A tryptophan, set beside a phenylalanine near the C-terminus, is the most distinctive residue of this site on ecarpholin S, a basic phospholipase A2 homolog from Echis carinatus. The binder is a 123-residue nanobody.

Target sequence: SVVELGKMIIQETGKSPFPSYTSYGCFCGGGERGPPLDATDRCCLAHSCCYDTLPDCSPKTDRYKYKRENGEIICENSTSCKKRICECDKAVAVCLRKNLNTYNKKYTYYPNFWCKGDIEKC

Starting nanobody: QLQLVESGGGLVQPGGSLRLSCEASGFTFNLLVMGWYRQAPGKQRELVAFIASDGLANYADSVKGRFTISRDNAKNTVYLQMNSLRPEDTAIYYCAKLALKGWFYSDDNYEYWGKGTPVTVSS

The predicted pose of the binder on its target:
């Protein structure tokens, strides 16, 4: 759910999801139209695409458990949906950490109507 | 109950200045991202500037260096200082609460517009 995702993002990046990622660029926090502005924004596009592979799951609301071993997020869940959602969330949290060095504060509150590309395909 | 009221528009000569104000009521103003749109006759509406709740401001290329957006959270007011005005800046200027992406919801999920204040830049 958004609860576990938010916790992962804090743990990986040291940044609070609000305000750092909930309205970032064209895709962080949701969004359909590109182009992605930078590597951080591409992480969020990939996350949206990951959720799109799960049409029968409820990623925003379905709670799951995860643990850490040697700093790595381990997704051990009893259902296919919970495990697959966890893996999507793990991927974006790791991606955001990897791209912290290019995080651009000017994009933190990027308005949707400046995202004028076509609907991005996965 | 929800209102955005613009003021400060008028007629000004090229090279002149105007300061627009927008007072908000019925909102939790200090959490909002506020902006100014403009629309000239026969043209599409464009966003000229916005300012986030923490004071981060951004501008359309057409107004950078000439316009400055600011906010006063104690007065629930957003301002647009317009300098070095050109005839191309002639438009109706609208204060707006912007809709942004977010994980949560109601006050951030829709745009809300004022009635507009006309600005004419002419000799």
């Amino acid at each position: 759910s958004v609860v576990e995702l938010g916790k992962m993002i804090i743990q990986e990046t040291g940044k609070s999801p609000f305000p750092s990622y909930t309205s970032y660029g064209c895709f962080c926090g949701g969004g359909e139209r590109g182009p992605p502005l930078d590597a951080t924004d591409r992480c969020c596009l990939a996350h949206s695409c990951c959720y799109d592979t799960l049409p029968d799951c409820s990623p925003k609301t379905d709670r799951y458990k995860y643990k850490r071993e040697n700093g790595e997020i381990i997704c051990e869940n009893s259902t296919s949906c919970k495990k697959r959602i966890c893996e999507c969330d793990k991927a974006v949290a790791v991606c955001l950490r990897k791209n912290l060095n290019t995080y651009n504060k000017k994009y933190t509150y990027y308005p949707n109507f400046w995202c004028k590309g076509d609907i991005e395909k996965c | 109950q929800l209102q955005l009221v613009e003021s400060g528009g008028g007629l000004v000569q090229p090279g002149g200045s105007l300061r627009l104000s927008c007072e908000a009521s019925g909102f939790t103003f200090n959490l909002l991202v506020m902006g100014w749109y403009r629309q000239a006759p026969g043209k599409q509406r464009e966003l000229v500037a916005f300012i986030a709740s923490d004071g981060l401001a951004n501008y359309a290329d057409s107004v950078k260096g000439r316009f400055t957006i600011s906010r006063d959270n104690a007065k629930n007011t957003v301002y647009l200082q317009m300098n070095s005005l050109r005839p191309e800046d002639t438009a109706i200027y609208y204060c707006a609460k912007l809709a942004l992406k977010g994980w949560f919801y109601s006050d951030d999920n829709y745009e809300y517009w004022g009635k507009g204040t006309p600005v004419t830049v002419s000799s």

All structures and binding effects here are computed, so experiments might show something different. Numbering runs sequentially along each chain and follows no antibody scheme. Every mutation is made in the nanobody's parent sequence, meaning the best design so far.

## Mutant 1

Q: The starting nanobody has no reliable pose, so the contacts of its CDR2 residues Ala52 and Ser53 are unknown. What happens to binding if I introduce A52V+S53R?

A: Predicted binding stays put. Added bulk and charge leave the pose unsettled, and the mutations are dropped.

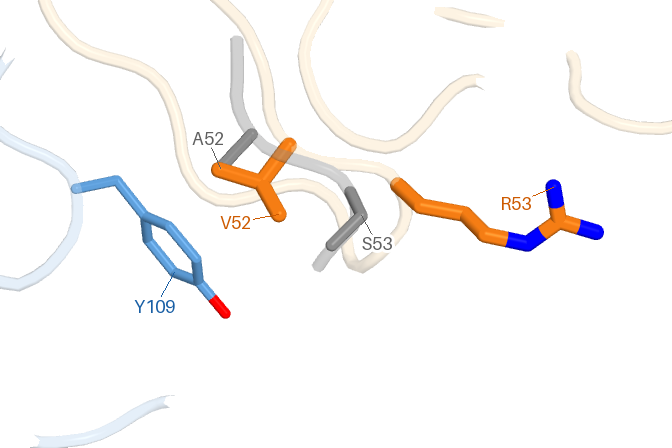
A52V+S53R near target Tyr109, with old side chains gray, new ones orange and target residues blue. These views use one predicted model apiece and draw its polar contacts as dashes; the discussion ignores those that don't recur across predictions.

## Mutant 2

Q: Lys101 in CDR3 likewise has no established partners. How should K101R rank against the parent sequence?

A: Level with it, in the prediction. Arginine keeps the positive charge, the pose remains uncertain, and lysine stays.

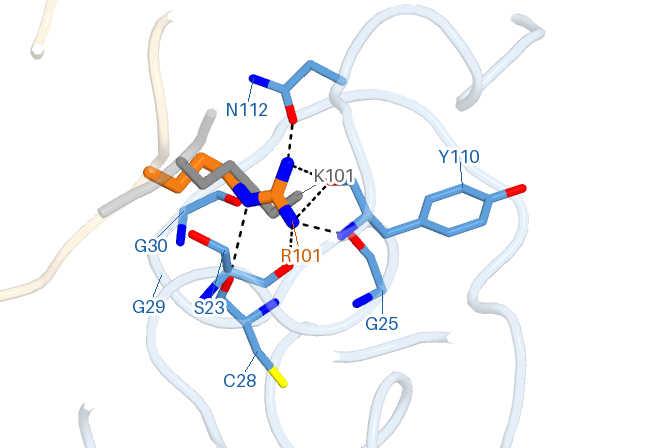
K101R among target residues including Ser23, Gly25, Tyr110 and Asn112.

## Mutant 3

Q: Can I order N58Y, replacing a CDR2 asparagine of unknown contacts, without worrying about losing binding?

A: No, predicted binding probably drops. With no trustworthy pose, the cause is unclear. Asparagine stays.

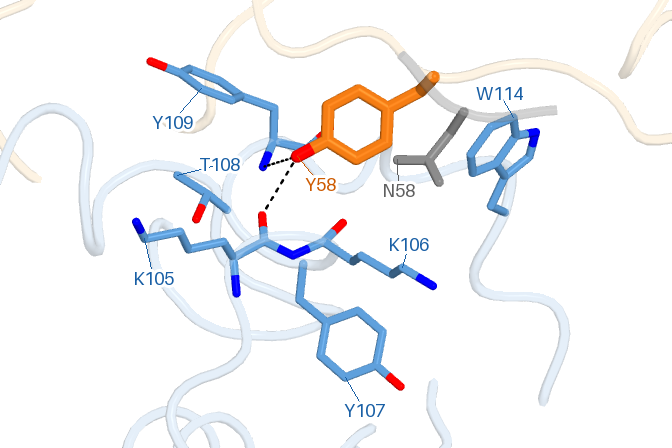
N58Y near target Lys106, Tyr109 and Trp114.

## Mutant 4

Q: Gly102 in CDR3 has no defined contacts either. What does G102S do to binding?

A: Predicted binding increases, and G102S enters the parent sequence. A pose emerges with a backbone-to-backbone hydrogen bond between binder Ser102 and target Gly29. Glycine could make that bond too, so serine may help by restricting the loop's flexibility.

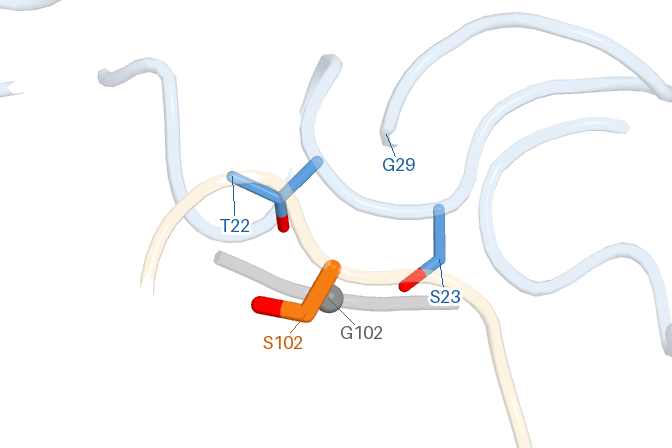
G102S beside target Thr22, Ser23 and Gly29.

## Mutant 5

Q: Ala99 in CDR3 only grazes target Pro111 and Asn112. Where does A99R rank?

A: It is predicted level with the parent sequence and is not kept. The arginine finds no lasting partner, while binder Lys101 trades hydrogen bonds to target Asn112 for contacts with Ser23, Phe27 and Cys28. These shifts may cancel out.

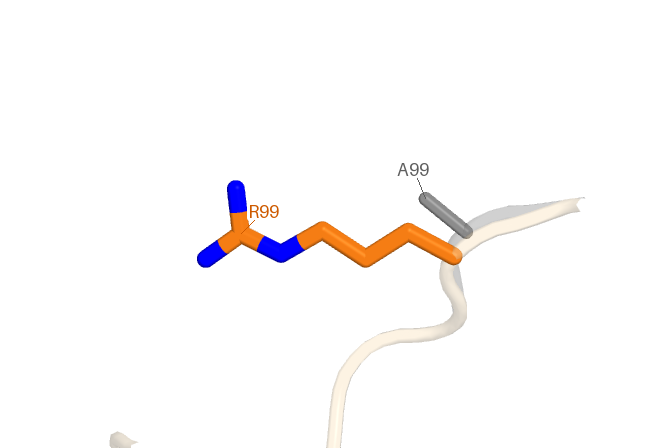
A99R, with no target residue close enough to draw.

## Mutant 6

Q: In CDR3, Leu100 rests against target Ser23, Tyr109 and Pro111, and Ser102 bonds to target Gly29. Is L100K+S102Q safe to order?

A: No, predicted binding falls sharply and the pose becomes unreliable. A charge may be unwelcome against the target's rings, or glutamine may be too long for serine's place. The effects cannot be separated, and both mutations are dropped.

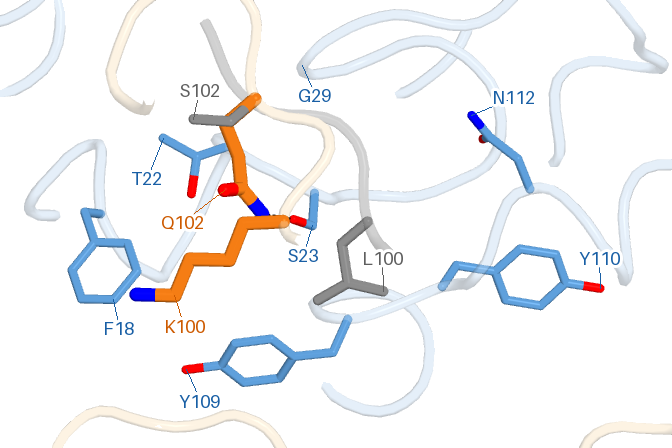
L100K+S102Q near target Thr22, Ser23, Gly29 and Tyr109.

## Mutant 7

Q: Asn58 in CDR2 hydrogen-bonds to the backbone of target Lys106 and touches Trp114. Trp103 in CDR3 lies against target Leu5, Ile9, Thr22 and Gly29. What happens with N58L+W103N?

A: Predicted binding decreases greatly, no dependable pose remains, and the pair is discarded. Leucine has no side-chain hydrogen bond to offer, and asparagine cannot cover a hydrophobic patch as tryptophan does. Either loss could be responsible.

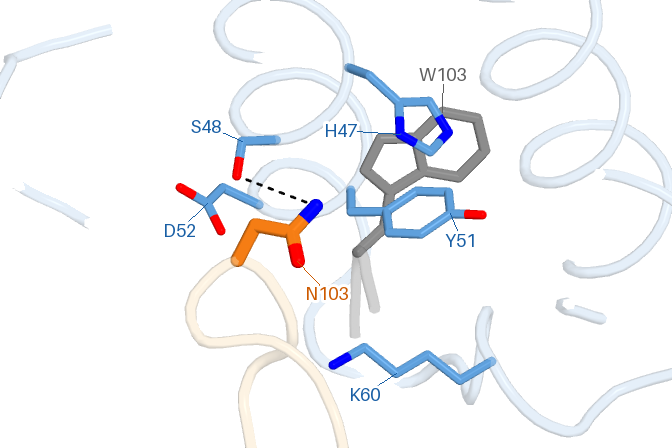
W103N, with the old binder laid onto the new pose, near target His47, Tyr51 and Lys60.

## Mutant 8

Q: Leu56 in CDR2 leans on target Tyr109. How does L56Y compare with the parent sequence?

A: It is predicted to rank below, so leucine stays. The tyrosine merely brushes target Lys106 and Tyr109, and binder Asn58 loses its bond to target Lys106. The larger, polar-tipped side chain may unseat CDR2, outweighing new CDR3 contacts with target Pro111 and Asn112.

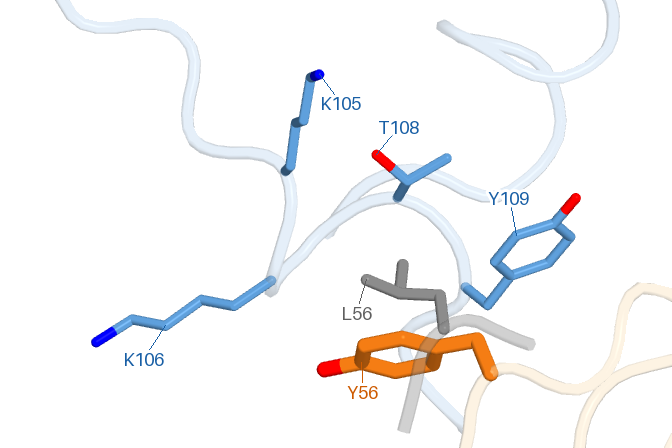
L56Y beside target Lys105, Lys106 and Tyr109.

## Mutant 9

Q: Binder Leu56 touches target Tyr109, while Tyr105 in CDR3 has no consistent target contact. Can I order L56F+Y105S without losing binding?

A: Yes, binding is expected to improve, and both mutations are carried forward. Binder Phe56 spans target Lys105, Lys106 and Tyr109, plausibly because lysine's hydrocarbon stem suits a nonpolar ring. Binder Ser105 has no stable partner, but the backbone of nearby Trp103 gains a hydrogen bond to target Thr22. Either mutation could account for the improvement.

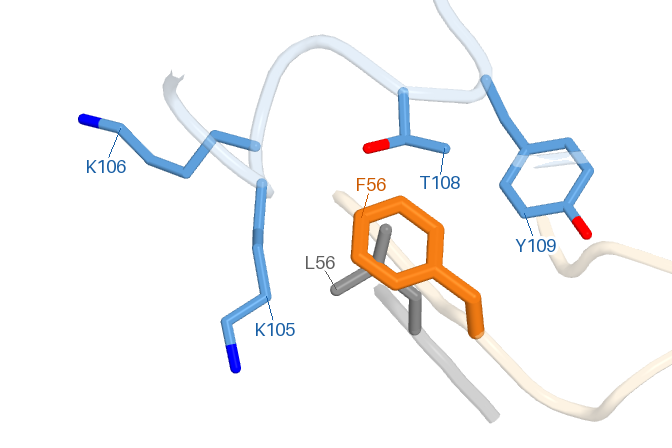
L56F beside target Lys105, Lys106 and Tyr109.

## Mutant 10

Q: Binder Asn58 engages target Trp114 and the backbone of Lys106. What if I introduce N58R?

A: Modelled binding holds steady, and asparagine stays. Arginine reproduces both the packing and the hydrogen bond, which may explain why so different a side chain is tolerated.

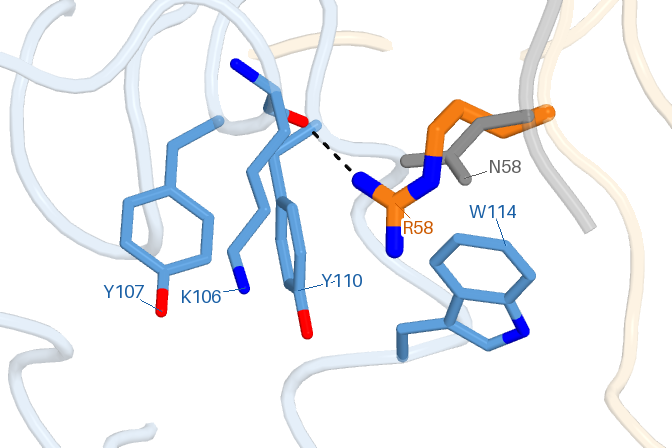
N58R near target Lys106, Tyr107, Tyr110 and Trp114.

## Mutant 11

Q: Binder Phe56 covers target Lys105, Lys106 and Tyr109. How should the reversion F56L rank?

A: About level in predicted binding, and phenylalanine stays. Leucine reaches only target Tyr109, so the lysine contacts appear to add little. This mutant retains Y105S, suggesting that it contributed to the earlier gain, though no direct contact explains how.

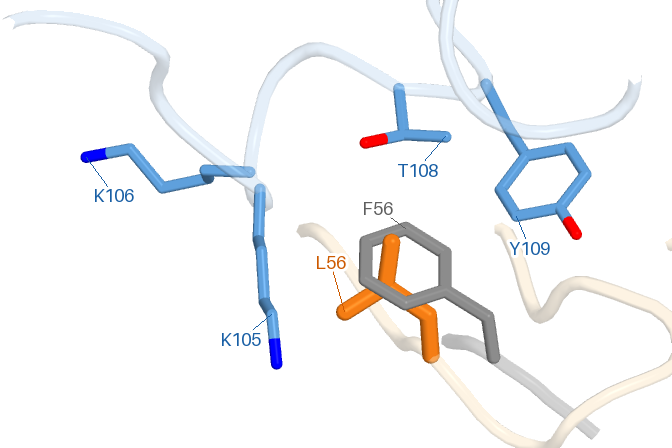
F56L beside target Lys105, Lys106 and Tyr109.

## Mutant 12

Q: Asp54 in CDR2 sits against target Tyr109 and hydrogen-bonds to it, while binder Ala99 skims target Pro111 and Asn112. Can I safely order D54M+A99N?

A: No, computed binding drops steeply, and neither mutation is kept. The methionine meets target Pro19 instead, the asparagine makes no steady contact, and binder Phe56 leaves both target lysines. Losing the bond to target Tyr109 is a plausible cause, although A99N may share the blame.

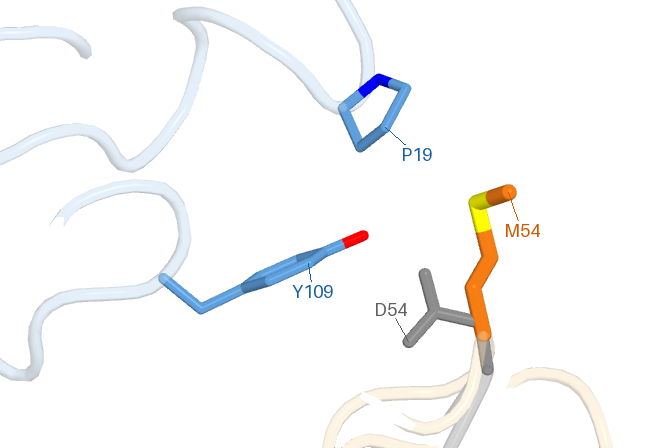
D54M with target Pro19 and Tyr109.

## Mutant 13

Q: Binder Ser102 now hydrogen-bonds to target Thr22 as well as Gly29. What happens to binding with S102G?

A: It is predicted to decrease greatly, so serine stays. Glycine keeps the backbone bond to target Gly29 but loses the bond to Thr22, and binder Phe56 and Leu100 shed some packing. Serine's hydroxyl and lower flexibility probably help hold CDR3 in place.

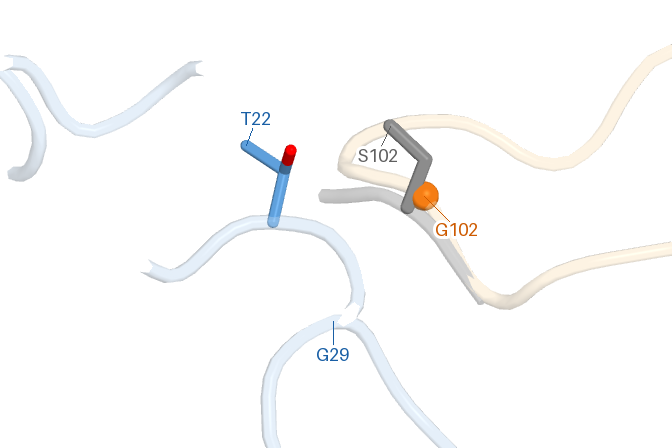
S102G beside target Thr22 and Gly29.

## Mutant 14

Q: Binder Phe56 lies along target Lys105, Lys106 and Tyr109. Where does F56Y stand against the parent sequence?

A: Below it in predicted binding, and it is not adopted. Tyrosine keeps the packing and bonds to the backbone of target Lys106, but binder Asn58 loses its own bond there. Both mutants with tyrosine at this position lose that bond, suggesting that the hydroxyl disturbs it.

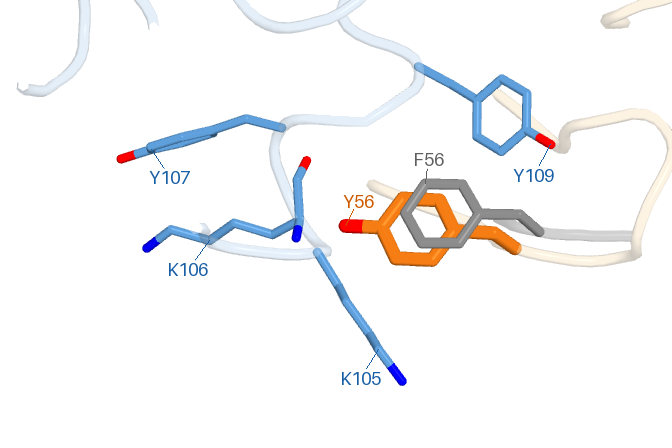
F56Y beside target Lys105, Lys106, Tyr107 and Tyr109.

## Mutant 15

Q: Phe50 in CDR2 contacts target Tyr109, Pro111 and Trp114. Can I order F50L without worrying about binding?

A: Yes, predicted binding improves, and F50L is kept. Leucine still touches target Pro111 and Trp114, but not Tyr109. Binder Lys101 exchanges contacts with target Gly31 and Asn112 for Cys28 and the backbone of Ser23. The smaller side chain may let the loops seat better, though the contacts alone do not settle this.

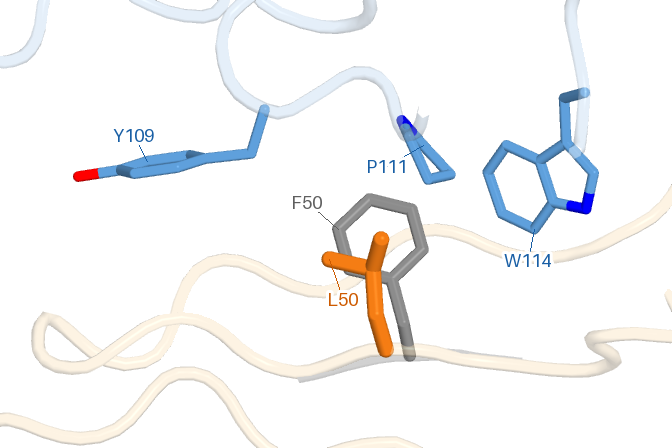
F50L beside target Tyr109, Pro111 and Trp114.

## What the target wants

The best design carries F50L+L56F+G102S+Y105S. It is predicted to bind far better than the starting nanobody, with moderate confidence in the modelled interface.

Final sequence: QLQLVESGGGLVQPGGSLRLSCEASGFTFNLLVMGWYRQAPGKQRELVALIASDGFANYADSVKGRFTISRDNAKNTVYLQMNSLRPEDTAIYYCAKLALKSWFSSDDNYEYWGKGTPVTVSS

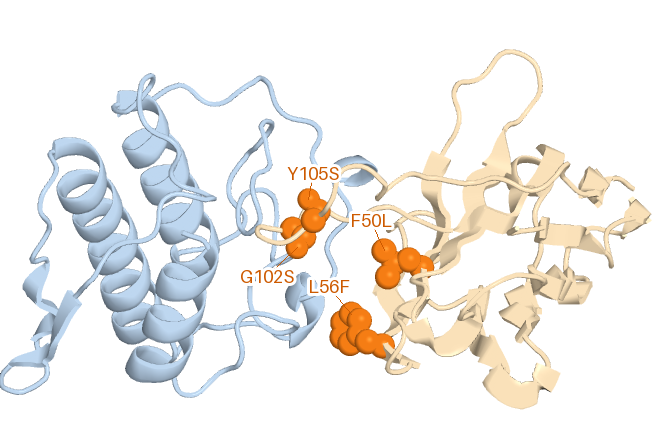
The final complex, with the target pale blue, the binder pale orange and side chains that differ from the start as orange spheres.

In CDR3, the predictions most clearly favor serine at 102, bonded to target Thr22 and Gly29. Hydrophobic side chains surround it: binder Leu100 on target Tyr109 and Pro111, binder Trp103 on target Leu5 and Ile9, and binder Phe104 on target Val2 and Pro17. Binder Lys101 hydrogen-bonds to the target backbone at Ser23, Gly25 and Tyr110.

Against the target's aromatic C-terminal stretch, the predictions favor a binder with leucine at 50, phenylalanine or leucine at 56, a hydrogen-bond donor such as asparagine or arginine at 58, and probably aspartate at 54 to pair with target Tyr109. Framework residues Tyr37, Leu47 and Ala60, never mutated here, together cover target Phe113 and Trp114.

The predictions argue against glycine at binder position 102 and tyrosine at 56. Replacing binder Asp54, Leu100 or Trp103 also looks risky, although each was changed only alongside another mutation.